Scientist: The target is a DUF4037 domain-containing protein from Lachnospiraceae.

Target sequence: MAGVARLSTMRNINVLVDKTGVLEAMKEELTEYPERLRKAVLNASYPYIWDEENVGRAVLRKDIVFNHHVFQHSLDLFLQTLYALNKVYFPSWKRIEQYIHSFPLKPRDCYSRMQKAIALSVCAETIEESYAIWRELVEELKEIVEEKEINNQ

Starting minibinder: MSKATIEKKLSIEGKVEILMVSVEDDDDPAYIVVAYTSDPDDPDPALLDIPRADTKEDAEEALERFARAAKRRLQ

Here is the predicted structure of the unmutated complex.
Amino acid sequence: MAGVARLSTMRNINVLVDKTGVLEAMKEELTEYPERLRKAVLNASYPYIWDEENVGRAVLRKDIVFNHHVFQHSLDLFLQTLYALNKVYFPSWKRIEQYIHSFPLKPRDCYSRMQKAIALSVCAETIEESYAIWRELVEELKEIVEEKEINNQ
Amino acid sequence: MSKATIEKKLSIEGKVEILMVSVEDDDDPAYIVVAYTSDPDDPDPALLDIPRADTKEDAEEALERFARAAKRRLQ
Repeated sequence: MAGVARLSTMRNINVLVDKTGVLEAMKEELTEYPERLRKAVLNASYPYIWDEENVGRAVLRKDIVFNHHVFQHSLDLFLQTLYALNKVYFPSWKRIEQYIHSFPLKPRDCYSRMQKAIALSVCAETIEESYAIWRELVEELKEIVEEKEINNQ
Repeated sequence: MSKATIEKKLSIEGKVEILMVSVEDDDDPAYIVVAYTSDPDDPDPALLDIPRADTKEDAEEALERFARAAKRRLQ
């Protein structure tokens, strides 16, 4: 939520024109992932994965559709965080399982716990279990990020 | 792990960087454009936008759009 608002606001800010122009990328080399980009993505994502107010309200009320909305946003930020942590560009929602399995920096059983949290979220009787699994997974990811990061937070 | 290539890179006076990246994702290549602040006087880098594009042409258009907007806003 906050990350999205900041992105929209930043797009409307006046920016100094770079009179030196365009730097062309090297197409044929293995692409670096710039460290400033990684920090920028992390700053915009990892602090906002868990929106306790809306998630807690959705779960307390057993509001399946609202929880789906909030949970989808949380998943997006989680994946943006996870990909940036591992220095991988996040091109689409396709093949998430394969990508997660390839990442060295991730919570244990990350994909299976994510899938379970998703599956349990569609039913009022299991939505609290979904919440608990997802909260734990998010906290573990945040711990990995904080251990790895050199930012002062 | 899929391979990613920075196809184009724009640097606007060291204040903003815009990258167009192609990602080889099986038989379905994807293009993303990332724009972030790179001002050395700002220690807290910020992400401006990450539009994704279905084609290289759409990605190039997005990159040019961000570049024009950035240049136009400077005095």

All structures and binding outcomes here are computer predictions, not measurements.

Compare the binder variant S11N, I12F, K71R with the starting design: which is predicted to bind more tightly?

Colleague: Neither; they look equivalent. Asn11 loses serine's faint touch on target Gly21 and Leu23, Phe12 finds no steady partner, and Arg71 only grazes target Asp18. The starting design remains the current lead.

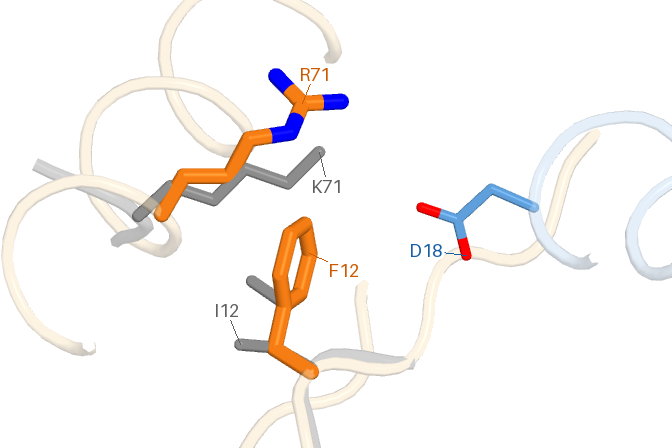
I12F and K71R near target Asp18, with old side chains gray, new ones orange and target residues blue. These views use one predicted model apiece and draw its polar contacts as dashes; a bond that most other predictions lack is treated as absent in the text.

Scientist: Would you classify V21A, S38E, R52K as affinity-enhancing, affinity-reducing or neutral?

Colleague: Affinity-reducing, by prediction. Ala21 still meets target Tyr89, but offers less nonpolar surface than valine. Glu38, like serine, grazes target Arg36, while Lys52 loses arginine's light contact with target Phe90 and Pro91. Either reduction in contact could matter.

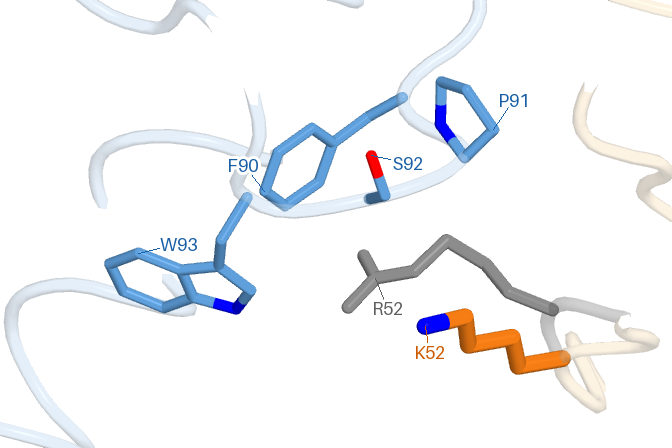
R52K beside target Phe90, Pro91, Ser92 and Trp93.

Scientist: I'm tempted to drop A4V, I6V, L47M. Would I miss a better binder?

Colleague: No, drop it; predicted binding declines. Val4 keeps target Tyr89 but loses alanine's backbone hydrogen bond to target Thr31. Val6 settles against target Leu30, and loop residue Met47 trades target Ala44 for Leu37. The lost bond is a plausible cause.

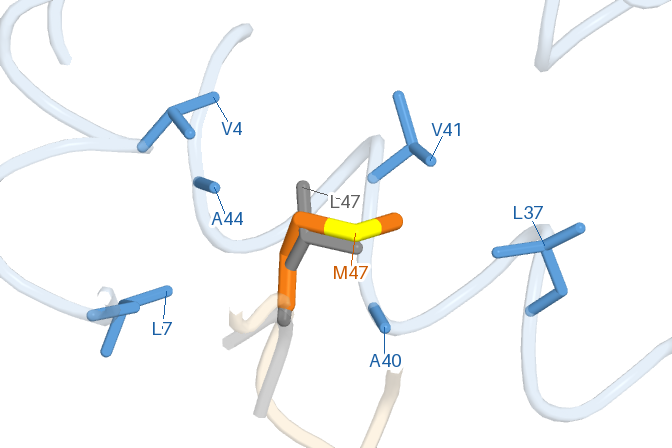
L47M among target Leu37, Ala40, Val41 and Ala44.

Scientist: Which binds more tightly, A4L, L10A, A46V or the current lead?

Colleague: The current lead, in the predictions. Leu4 also loses the bond to target Thr31, Ala10 gives up packing on target Val22, and Val46 still only brushes target Ala40. Bulk at position 4 may displace the first strand, though neither variant isolates it.

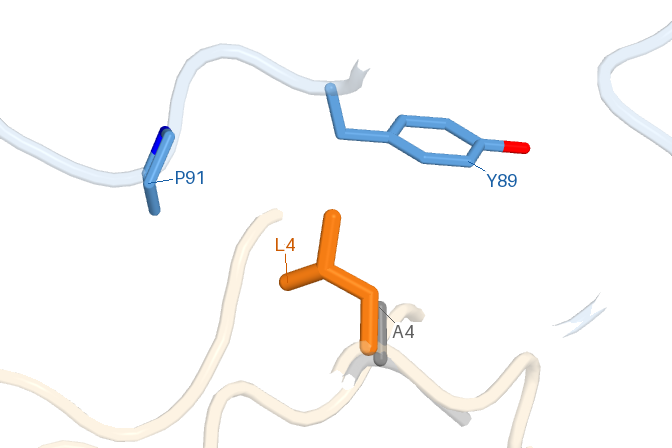
A4L near target Tyr89 and Pro91.

Scientist: How would you classify K9I, R52E, L74A?

Colleague: Predicted neutral. Ile9 gains hydrophobic packing on target Met26 and Leu30. Glu52 loses the touch on target Phe90 and Pro91, and Ala74, in the helix, lets go of target Val15. Gains and losses may cancel.

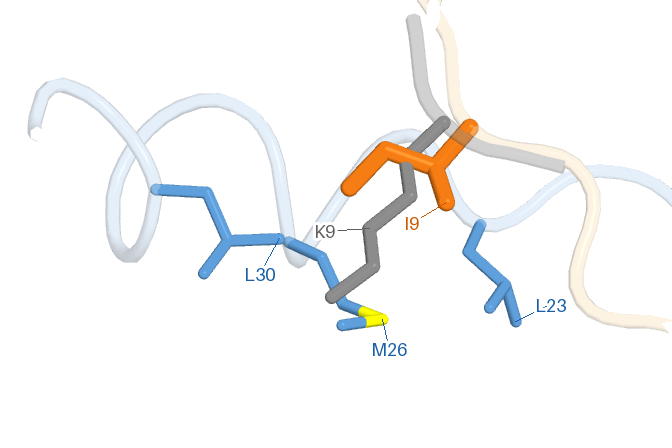
K9I beside target Leu23, Met26 and Leu30.

Scientist: Would skipping I12F with K71R cost me a better binder?

Colleague: No, it should bind about the same. Phe12 now skims target Asp18, while Arg71, like the original lysine, holds nothing steadily.

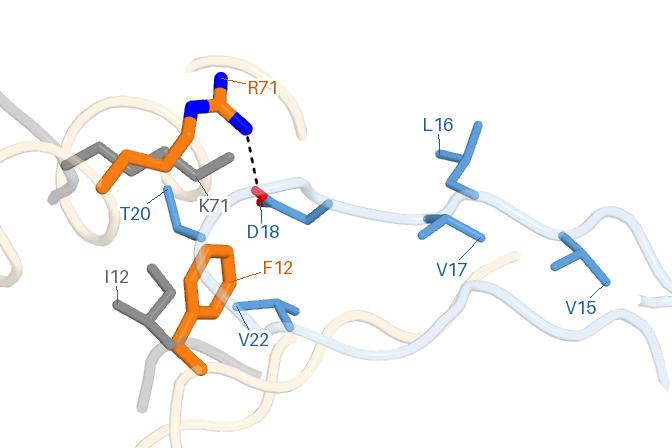
K71R and I12F near target Val15, Asp18, Thr20 and Val22.

Scientist: Compare S11N plus K71R with the current lead.

Colleague: Their predicted binding is equivalent. Neither new side chain holds the target. Binder Glu7 loses its salt bridge to target Lys27, which suggests that pairing is dispensable.

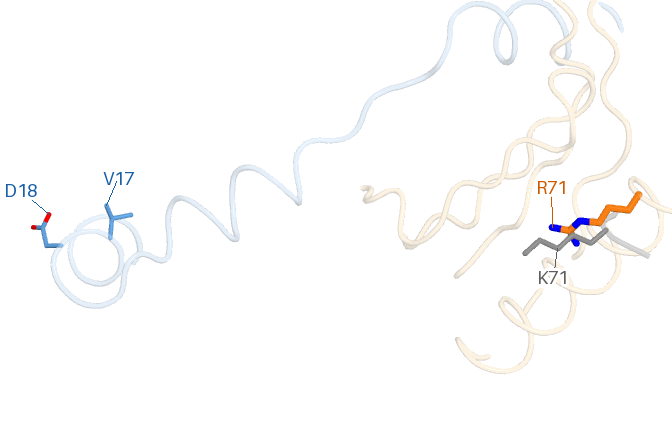
K71R near target Val17 and Asp18.

Scientist: Is A30V with K71R enhancing, reducing or neutral?

Colleague: Predicted to enhance affinity, so it becomes the current lead. On the third strand, Ala30 hardly reaches target Pro91, whereas valine's extra methyl groups rest against the ring. Arg71 gains a hydrogen bond to target Thr20. Earlier K71R variants are neutral, which points toward Val30, but they lack that bond, so both may contribute.

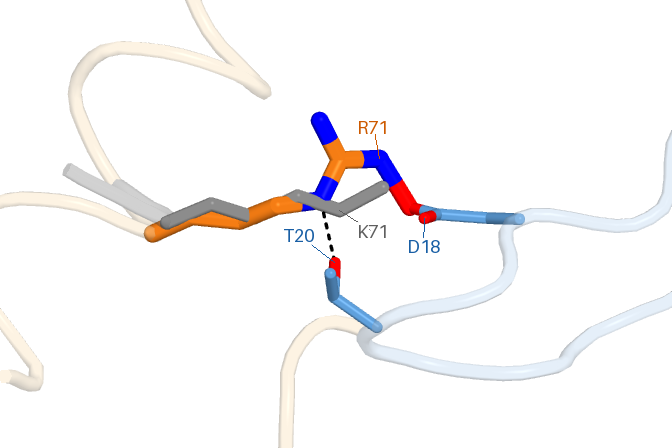
K71R near target Asp18 and Thr20.

Scientist: Would I regret dropping E7D, P40A, R71P?

Colleague: No; it is expected to bind more weakly. Asp7 and Ala40 only brush target Lys27 and Arg36, respectively. Pro71 loses the bond to target Thr20 and, lacking a backbone NH, may disturb the helix. Binder Asp25 also loses its hydrogen bond to target Tyr99.

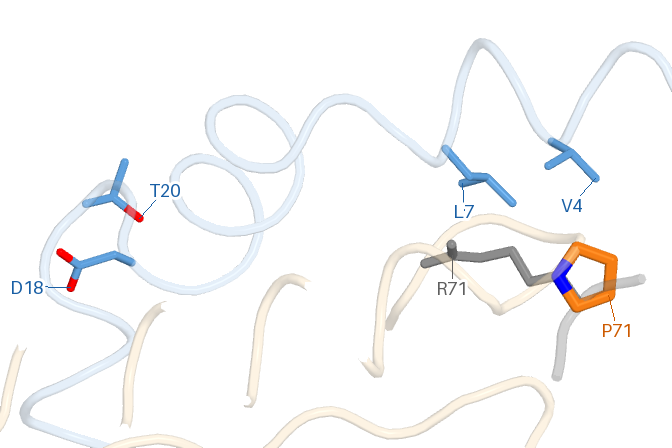
R71P near target Val4, Leu7, Asp18 and Thr20.

Scientist: Which is tighter, E7Y, E13L, P45R or the current lead?

Colleague: The current lead, by a wide predicted margin. The variant has no reliable placement, so its contacts are unknown. In the lead, neither glutamate holds the target, but Pro45 nestles against target Arg36, Lys39 and Ala40. An arginine there might be repelled by those positive charges.

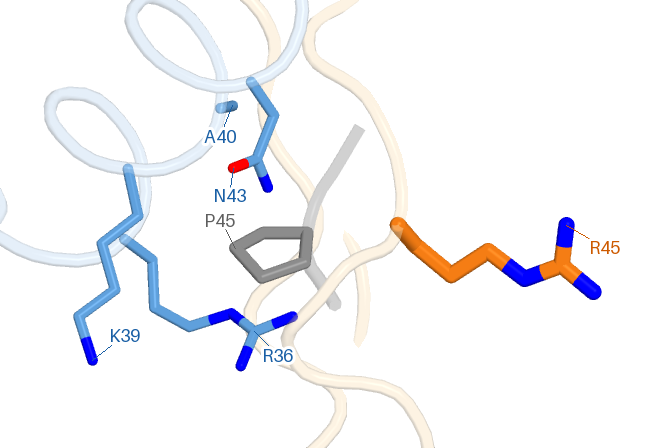
P45R overlaid on the earlier pose, near target Arg36, Lys39, Ala40 and Asn43.

Scientist: Classify I6V, K9F, D25T for me.

Colleague: Neutral, as modelled. Val6 moves from target Glu28 and Glu32 to Leu30, and Phe9 packs against target Met26 and Leu30. Thr25 forfeits aspartate's salt bridge to target Arg95 and hydrogen bond to Tyr99. The new packing, plus a bridge from binder Asp27 to target Lys94, may compensate.

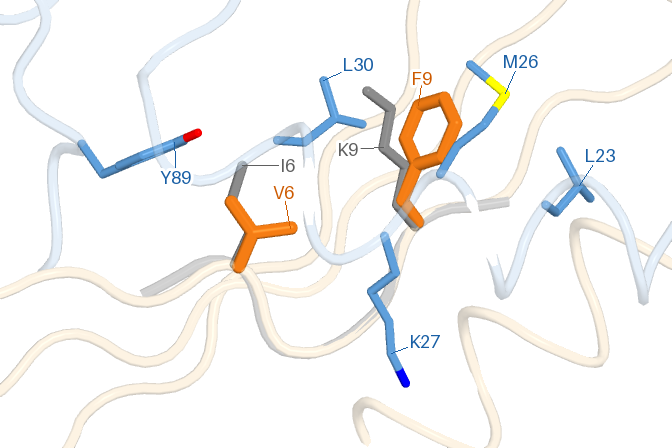
K9F and I6V near target Met26, Lys27, Leu30 and Tyr89.

Scientist: Would leaving out I12F, A46G, P51V mean missing a better binder?

Colleague: Yes, keep it; predicted binding is far better, and it becomes the current lead. Yet positions 12 and 51 have no steady target contact before or after, and Gly46, like alanine, just grazes target Ala40. Elsewhere, binder Met1 gains packing on target Tyr99 and binder Arg52 on target Pro91, while two other contacts disappear. Backbone adjustment around 46 and 51 might help, but the contacts don't explain so large a gain.

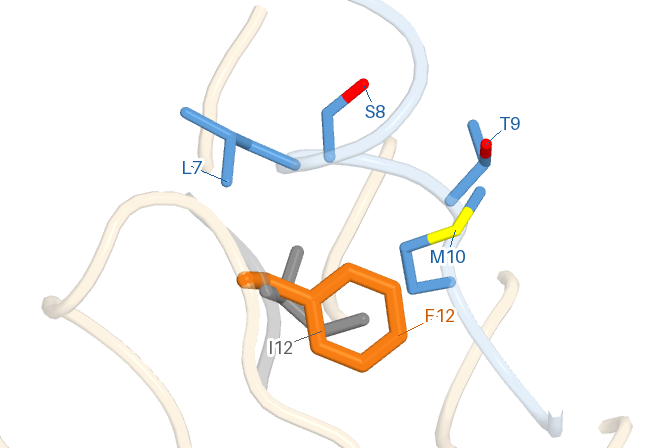
I12F near target Leu7, Ser8, Thr9 and Met10.

Scientist: How does F12L with D26N compare with the current lead?

Colleague: They look equivalent in the predictions. Position 12 stays unengaged, and uncharged Asn26, in a loop, loosens aspartate's contact with target Arg95. Apparently neither original side chain is essential.

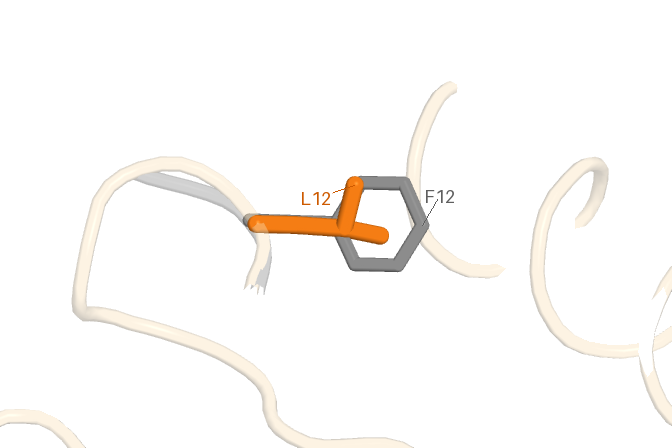
F12L, with no target residue close enough to draw.

Scientist: Where would you class V16I, I18V, D26G?

Colleague: Predicted neutral. Both second-strand swaps are conservative and make no steady target contact. Gly26 abandons target Arg95 entirely, again suggesting that Asp26 contributes little.

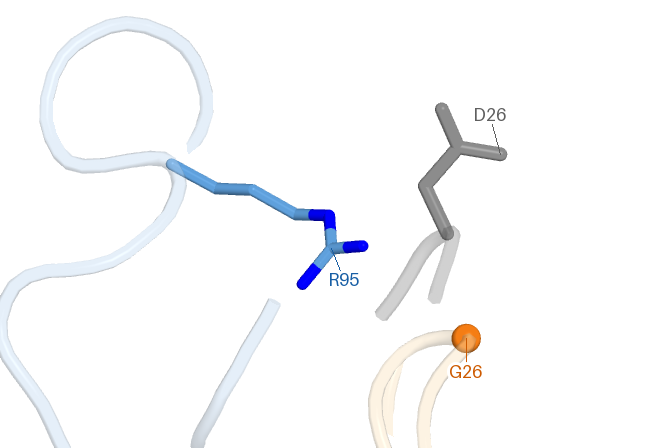
D26G beside target Arg95.

Scientist: I'm inclined to drop Y36Q, P45Y, L63M. Would I lose a better binder?

Colleague: No, expected binding is about the same. Gln36 loses target Leu37 but hydrogen-bonds to the backbone of target Arg36. Tyr45 also bonds to Arg36, giving up target Lys39, Ala40 and Asn43. Met63 stays off the interface. The new bonds may offset lost packing, so proline isn't indispensable at 45.

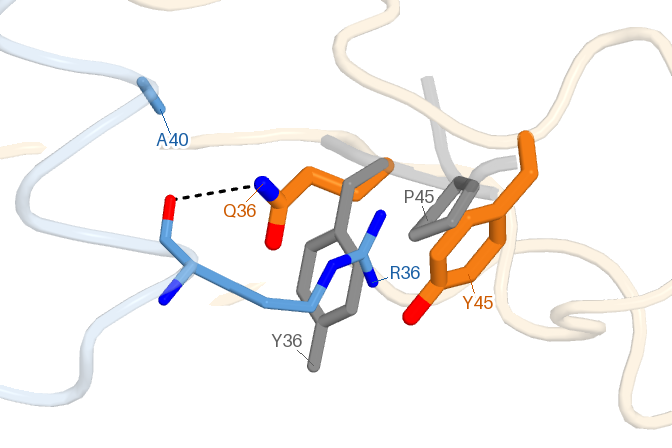
Y36Q and P45Y near target Arg36 and Ala40.

Scientist: Between V30I with V34G and the current lead, which binds more tightly?

Colleague: The predictions favor the current lead. Ile30 still rests on target Pro91, but Gly34 loses valine's packing against target Leu37. Glycine also tends to destabilize strands, making it the likelier cause.

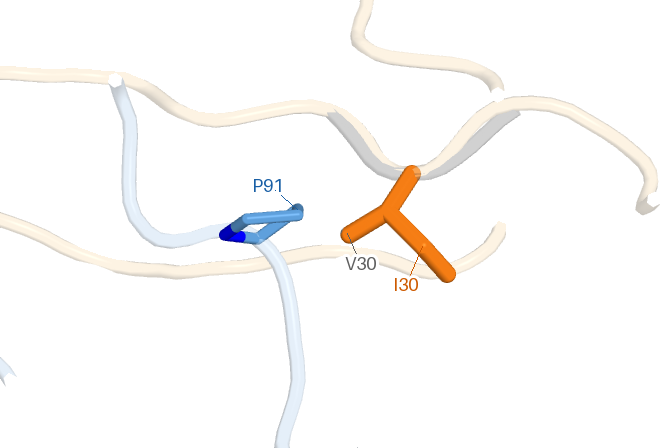
V30I beside target Pro91.

Scientist: Is F12V, D26G, T37P enhancing, reducing or neutral?

Colleague: Affinity-reducing, as computed. Val12 stays unengaged, and Gly26 loses target Arg95, a loss tolerated earlier. Pro37 gains a backbone hydrogen bond to target Arg36, but binder Pro45 slips off target Lys39 and Ala40. A proline in the third strand may distort the following loop.

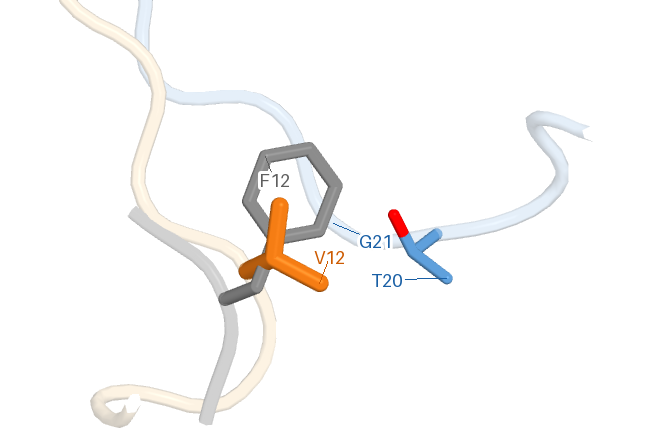
F12V near target Thr20 and Gly21.

Scientist: Would dropping S11N, S22K, P29I mean missing a better binder?

Colleague: Yes, keep it; predicted binding improves, making it the current lead. Asn11 merely brushes target Met10, and positions 22 and 29 have no steady contact before or after. However, binder Asp28 gains salt bridges to target Lys94 and Arg95, and binder Asp25 gains packing on target Pro91. Replacing Pro29 may let the strand position those acids better, though no variant isolates it.

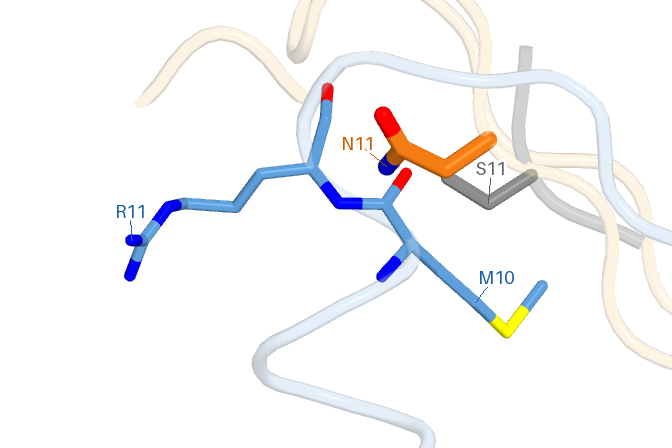
S11N near target Met10 and Arg11.

Scientist: Which design comes out best overall?

Colleague: That last one, predicted to bind far better than the start, with a confidently modelled interface. It carries S11N, I12F, S22K, P29I, A30V, A46G, P51V and K71R.

Final sequence: MSKATIEKKLNFEGKVEILMVKVEDDDDIVYIVVAYTSDPDDPDPGLLDIVRADTKEDAEEALERFARAARRRLQ

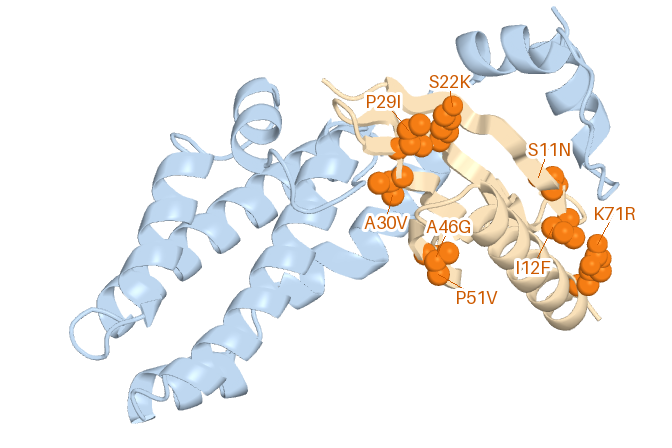
The final complex, with the target pale blue, the binder pale orange and changed side chains as orange spheres.

Scientist: So what does this target want from a binder?

Colleague: The predictions favor nonpolar strand residues over target Tyr89 and Pro91: a small Ala4, with Val21, Val23, Val30 and Ile32. Binder Val34 and Tyr36 cover target Leu37, while binder Pro45 and Leu47 lie against the helix around target Ala40.

Beside that patch, they favor acids, binder Asp25 and Asp28, facing target Lys94 and Arg95, although Asp25 can be lost in a variant that gains contacts elsewhere. Strand and loop shape also seem to matter, since the largest predicted gain comes from mutations that hardly touch the target.

They disfavor variants with bulk at 4, glycine at 34, proline at 37 or 71, and especially the one with arginine at 45. Each of those mutations comes with others, so the individual blame is an inference.